# Mutating a nanobody against 6-carboxy-5,6,7,8-tetrahydropterin synthase

The starting design is a nanobody (VHH) that sits across a proline-containing loop and a neighbouring helix of 6-carboxy-5,6,7,8-tetrahydropterin synthase from Nitrospirota.

Target: MYEIKVITTISAAHSLRNYPGDCKNIHGHNYKVEVVMQSEGLDNLGMAIDFRMLRQEIERLLQTLDHTYINDKPPFDTINPTAENLSQWIYDTLSKKLNRDIARVCRVNVWENENSSASYFD

Starting nanobody: EVQLVESGGGVVQPGGSLRLSCAASGFTVDGTTMYWYRQAAGIERELIASIFNERMIAYVDSVKGRFTISRDNSENTMYLQMNSLRAEDTGLYYCAALVDNEDDDSPPYREYWGQGTLVTVSS

Predicted complex (target, then binder):
């Protein structure tokens, strides 16, 4: 088994509906997003997945959040954009685009800052 | 061409149940954020439920515990199971979807609506 990992960062604002305290107000984070894929084999070039293709798909998704207020983007127009929900949404969305016969998204980590993160995995 | 077609509305007594369907064409419901709205006479349309997938669902407080939103990816259809119906649930029920705009133009997605299906709760 091979693991392939891409890390990228975005800056975005959000608010948490019905949260007791200041997080119910709009505030920003520099999010670090780590996407991990597993592969059972290599292609004829000895690669599990082309990093350039993987990065492009990840960046295409995350650009829709970068420099935005996440609460305006579905499904976060109704669901609280917690790090947990972001990690699951990224996982589910990228899995549909990237999963193949021998390779799949296995984990997504979302850091709100350098000390706090949430992960979704299957 | 994107289309949303609601069905399943009707007349029911208080305490009764109905199941609404929203058949989608022109896009895949799996991975699309979809919504149920309702509109009573003389009142603005209100959001009542949303779904991205089975783990990412939201309800307004007035229907929580009574209504269940779901989807069937193989039939490309979203559902609203309505239980314990009350007179104030009477109205026209619409489904809606925010479908990704693949052109990368702003806005990143387009809003589509069904025609609505009428629910009447009366004795």
């Amino acid at each position: 088994m091979y693991e392939i990992k891409v890390i990228t960062t975005i800056s975005a604002a959000h608010s948490l509906r019905n949260y007791p305290g200041d997080c119910k107000n709009i505030h920003g984070h520099n999010y670090k997003v780590e996407v991990v894929m597993q592969s059972e084999g290599l292609d004829n070039l000895g690669m599990a997945i082309d990093f350039r293709m993987l990065r492009q798909e990840i960046e295409r998704l995350l650009q829709t959040l970068d420099h935005t207020y996440i609460n305006d983007k579905p499904p976060f127009d109704t669901i609280n954009p917690t790090a947990e929900n972001l990690s699951q949404w990224i996982y589910d969305t990228l899995s549909k685009k990237l999963n193949r016969d021998i390779a799949r998204v296995c984990r997504v980590n979302v850091w709100e800052n350098e000390n706090s993160s949430a992960s979704y995995f299957d | 061409e994107v289309q949303l077609v609601e069905s399943g509305g009707g007349v029911v007594q208080p305490g009764g149940s109905l199941r609404l369907s929203c058949a989608a064409s022109g896009f895949t419901v799996d991975g699309t954020t979809m919504y149920w709205y309702r509109q009573a006479a003389g009142i603005e349309r209100e959001l009542i439920a949303s779904i991205f997938n089975e783990r990412m669902i939201a309800y307004v407080d007035s229907v929580k515990g009574r209504f269940t939103i779901s989807r069937d990816n193989s039939e490309n259809t979203m559902y609203l199971q309505m239980n314990s119906l009350r007179a104030e649930d009477t109205g026209l029920y619409y489904c809606a979807a925010l479908v990704d705009n693949e052109d990368d133009d702003s806005p990143p997605y387009r809003e589509y609506w069904g025609q609505g299906t009428l629910v009447t709760v009366s004795s």

Numbering is sequential along each chain, with no antibody scheme. On the target's loop, binder T33 rests on P74 and P75, while L98 and Y109 also meet P74. Binder Y35 and S50 hydrogen-bond to target D77 and T78. Along the helix, binder F52 and M56 lie against target W89, and binder R55 and D30 form salt bridges with target D92 and K96, respectively.

All structures and binding outcomes here are computational predictions, not measurements. Each candidate is built on the best design so far, the template.

## L98Y and Y109V

Both CDR3 residues start out against target P74. So here's the deal with this variant: it is predicted to bind better, and it becomes the template.

Y98 still meets P74, while V109 makes no lasting contact and binder D30 stops packing against target K96. Aromatic rings often sit well on proline, which may explain the gain, but neither mutation is tested alone.

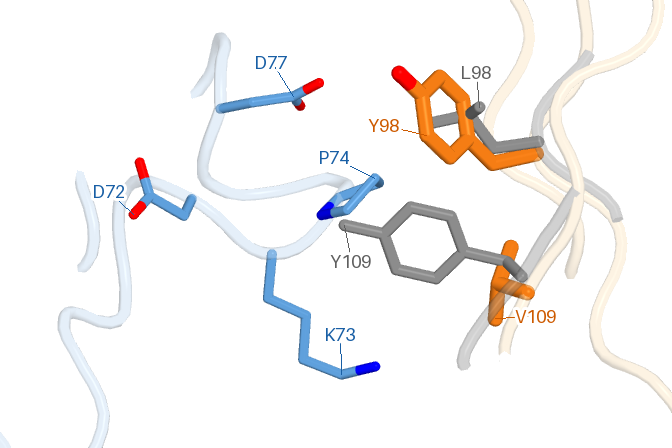
L98Y and Y109V near target P74 and D77, with old side chains gray, new ones orange and target residues blue. In every panel, a dashed line is a polar contact in that particular model; some don't hold up in repeat predictions, and the text doesn't count them.

## F52K and R55F

In CDR2, F52 touches target P75 and W89. R55 lies against target Q88, pairs with D92 and hydrogen-bonds to Y120. The short version: likely much worse binding.

The candidate cannot be placed reliably. Putting a charge on a hydrophobic patch and removing a salt bridge could both hurt.

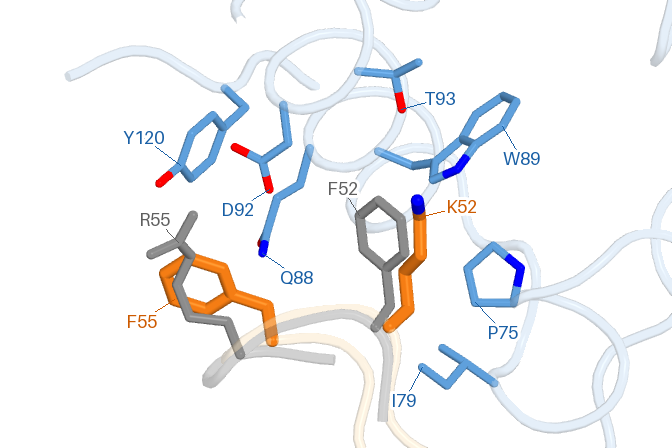
F52K and R55F laid onto the template's pose, near target P75, W89 and D92.

## D104S

D104 in CDR3 only grazes target R60. Per the model, binding moves essentially neither up nor down, so the template stays.

S104 has no consistent partner, and binder D30 packs against target K96 again. The aspartate's charge apparently contributes little.

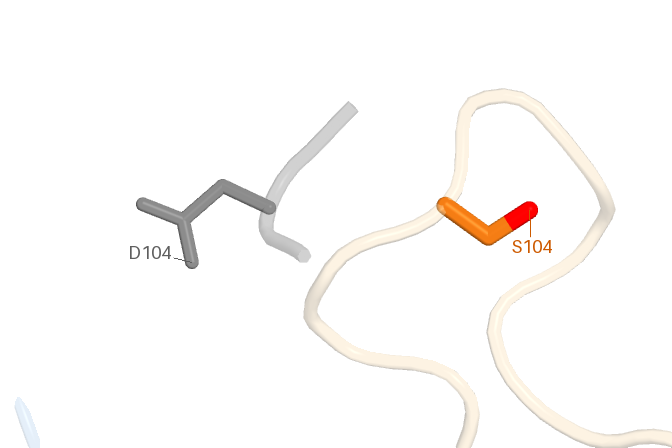
D104S with the old binder laid onto the new pose and no target residue close enough to draw.

## D30G and G31K

In CDR1, D30 makes a backbone hydrogen bond with target K96, which G31 just brushes. Predicted consequence: greatly weakened binding.

No dependable arrangement emerges. Swapping an acid out and a lysine in beside K96 may cause repulsion, and moving the glycine could reshape the loop.

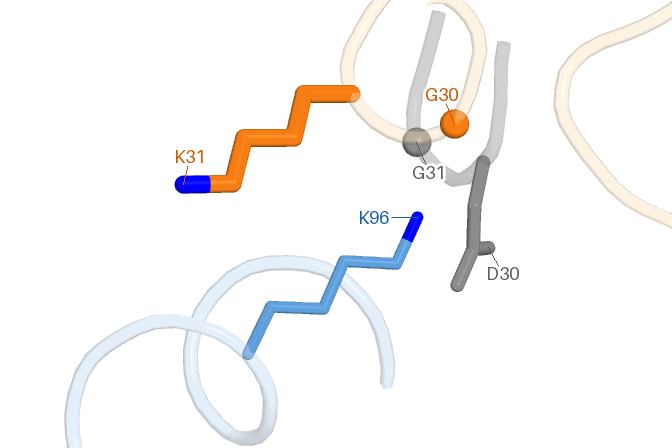
D30G and G31K beside target K96.

## F52Y and A58G

F52 sits on target P75 and W89, and A58, also in CDR2, on T78. Here's the deal with this pair: it is expected to bind far worse.

Its position on the target is uncertain. The added hydroxyl may not fit, or glycine may cost a useful methyl contact and loosen the backbone.

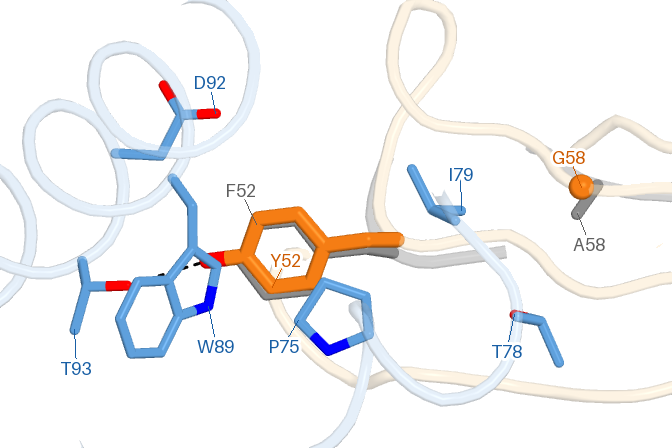
F52Y and A58G among target P75, T78 and W89.

## D104M

This mutation replaces the aspartate skimming target R60 with a flexible, nonpolar side chain. In short, the prediction is no real change, and the template is kept.

M104 also just skims R60, and binder D30 regains its packing on target K96. The position seems too peripheral to matter much.

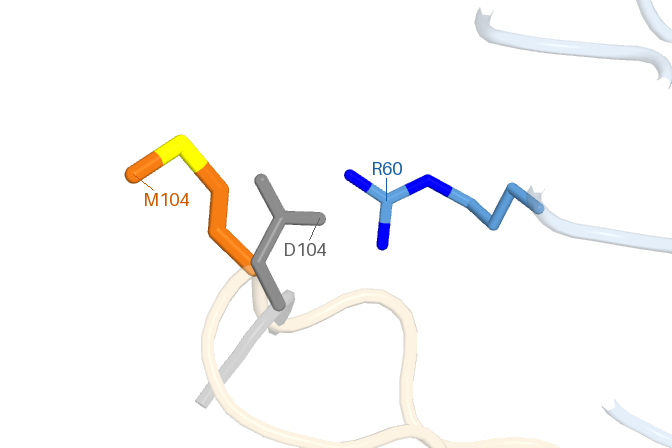
D104M beside target R60.

## T33W and R55H

T33 in CDR1 rests on target P74 and P75, while R55 engages target Q88, D92 and Y120. Relative to the template, modelled binding moves sharply downward.

There is no trustworthy geometry to inspect. Tryptophan may crowd the prolines, and the shorter, mostly neutral histidine is unlikely to preserve the salt bridge.

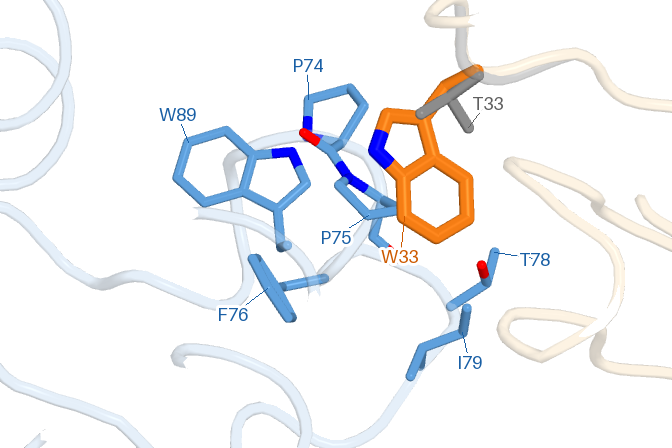
T33W laid onto the template's pose, near target P74, P75 and W89.

## M56Y and D104W

M56 in CDR2 nestles among target F76, I79, N85, Q88 and W89, whereas D104 hardly reaches R60. Computed consequence: much weaker binding.

The nanobody finds no clear placement. Since position 104 tolerates other substitutions, the likelier culprit is a rigid tyrosine where methionine could bend to fit, though tryptophan cannot be ruled out.

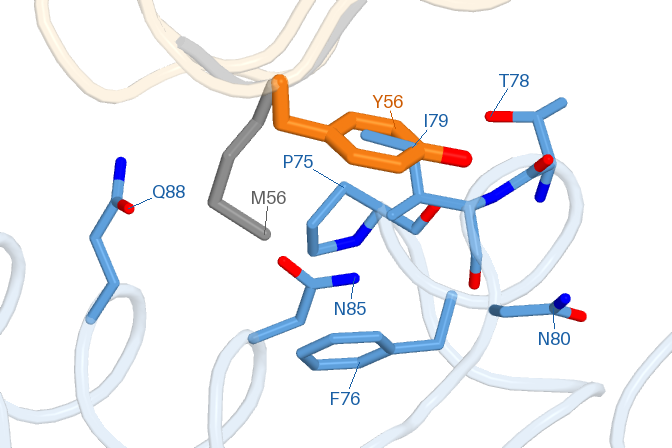
M56Y laid onto the template's pose, among target F76, I79, N85 and Q88.

## D30Q and T33F

D30 has its backbone hydrogen bond with target K96, and T33 lies on the target's proline pair. The deal here is that predicted binding is far worse.

The new contacts are unresolved. Bulk at position 33 is again a suspect, as is losing the negative charge near K96.

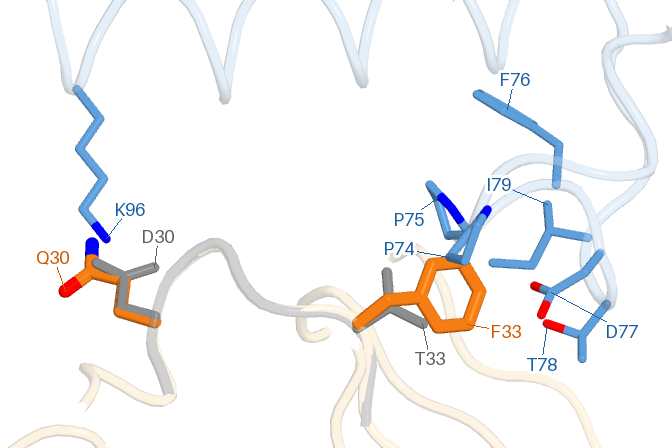
D30Q and T33F laid onto the template's pose, near target P74, P75 and K96.

## D30E and F52L

This candidate lengthens the acid beside target K96 and replaces the ring on target P75 and W89 with a branched side chain. The short version: likely far poorer binding.

Both mutations look conservative, yet no convincing complex forms. This pair alone cannot tell us which matters.

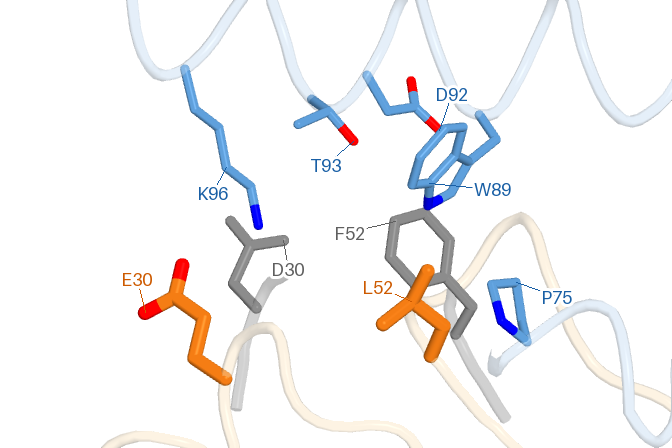
D30E and F52L near target P75, W89 and K96.

## F52L

Now only the phenylalanine against target P75 and W89 changes. Per the model, binding drops steeply.

Again the placement is unreliable, so F52L is enough to account for the previous loss. Candidates with lysine and tyrosine here also fare badly, suggesting that the site prefers a flat, fully nonpolar ring.

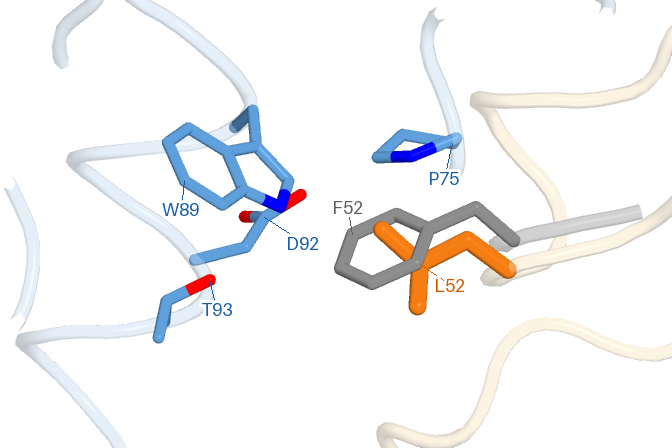
F52L beside target P75, W89 and D92.

## T28N and D104L

T28 in CDR1 has no regular target partner, and D104 lightly touches target R60. Expected consequence: roughly preserved binding, with neither mutation carried forward.

Neither N28 nor L104 holds a contact, which fits both lying at the rim in this pose.

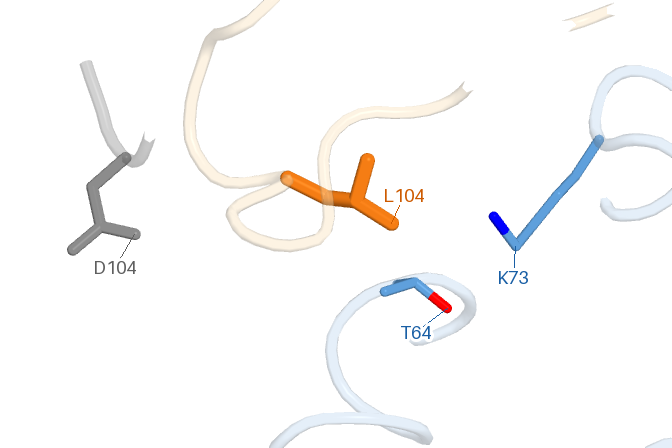
D104L near target T64 and K73, with the old binder laid onto the new pose.

## G31Y and V109Y

G31 just brushes target K96, and V109, which reverts to the original tyrosine, has no stable contact. So here's the deal: this candidate is predicted to bind far better, and it becomes the template.

The pose shifts. Y31 lies against target D92, and Y109 now meets L61 and T64 on another target helix instead of its original partner P74. Binder T28 and T32 gain hydrogen bonds to target K96. In exchange, F52 leaves target P75, and R55 loses its Q88 packing and D92 salt bridge.

The rings plausibly support a broader footprint, but the credit cannot be split between them.

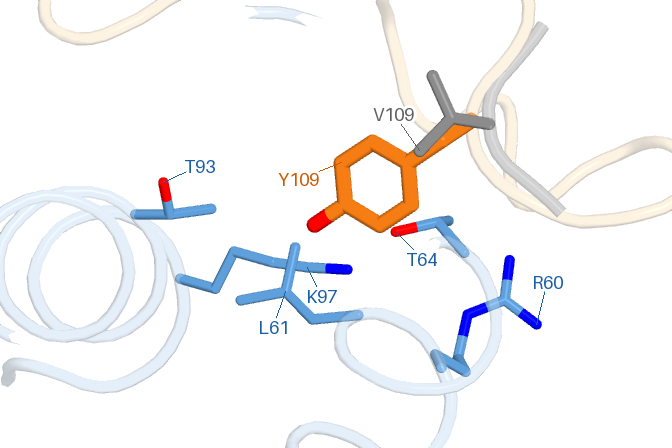
V109Y near target R60, L61 and T64, with the old binder laid onto the new pose.

## E111M

E111 in CDR3 makes no persistent contact with the target. The short version: better predicted binding, so M111 joins the template.

Methionine only grazes target P74, too little to explain the gain. Possibly a neutral side chain is easier than an acid to bring near that proline.

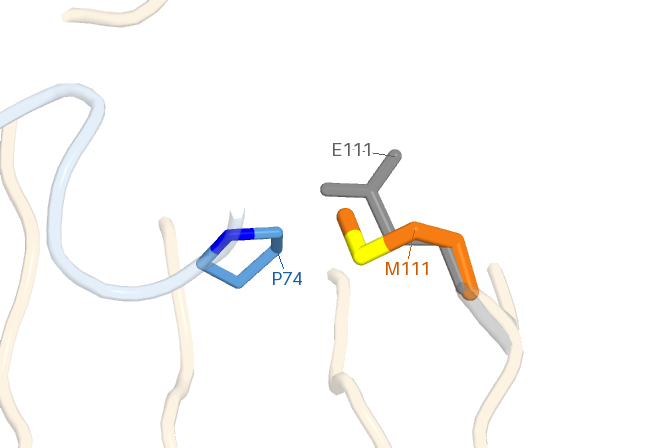
E111M beside target P74.

## T33F and A58M

In this template, T33 rests on target P75 and A58 on target T78. Modelled binding moves a long way downward, and the template stands.

No reliable fit is found. Both mutations enlarge small contact residues, so crowding is a reasonable guess.

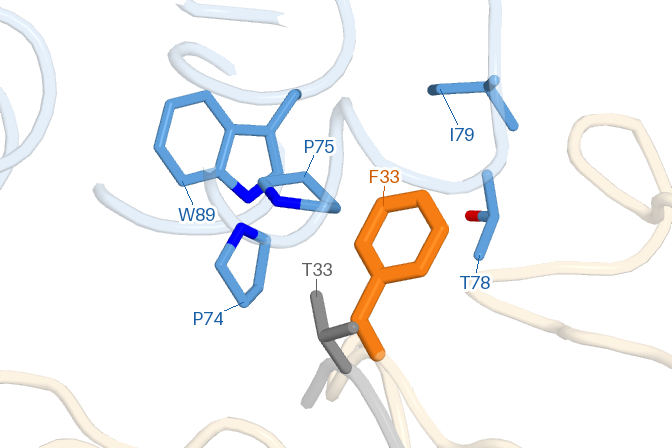
T33F among target P74, P75, T78 and W89.

## The final design and what the target wants

The best design is the E111M candidate, predicted to bind far better than the start. It carries G31Y, L98Y and E111M, with tyrosine restored at 109.

Final nanobody: EVQLVESGGGVVQPGGSLRLSCAASGFTVDYTTMYWYRQAAGIERELIASIFNERMIAYVDSVKGRFTISRDNSENTMYLQMNSLRAEDTGLYYCAAYVDNEDDDSPPYRMYWGQGTLVTVSS

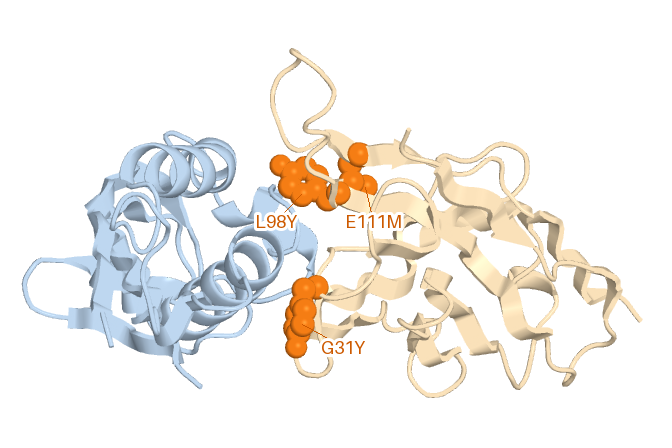
The final complex, with the target pale blue, the binder pale orange and the G31Y, L98Y and E111M side chains as orange spheres.

The predictions favor aromatic residues spread across the interface: binder Y98 on target P74, Y31 on D92, F52 on W89 and D92, and Y109 on R60, L61 and T64. Of these, only F52 is backed by a single mutation. Methionine is also preferred over glutamate at binder position 111.

Around the rings, the favored design keeps small T33 and A58 against target P75 and T78, and flexible M56 against I79, N85 and Q88. Binder Y35, S50 and N53 hydrogen-bond to target D77, T78 and D92, and R55 to N85 and Q88. Binder acids meet the target's basic residues: D30 pairs with K96, D100 with R60 and K97, and E102 with K97, although the last two also sit near like-charged target E57.

The predictions argue against replacing F52 and, from paired mutations only, against large rings at binder positions 33 or 56 and changes to D30, R55 or A58. Varying position 104 brings no predicted gain in the earlier pose.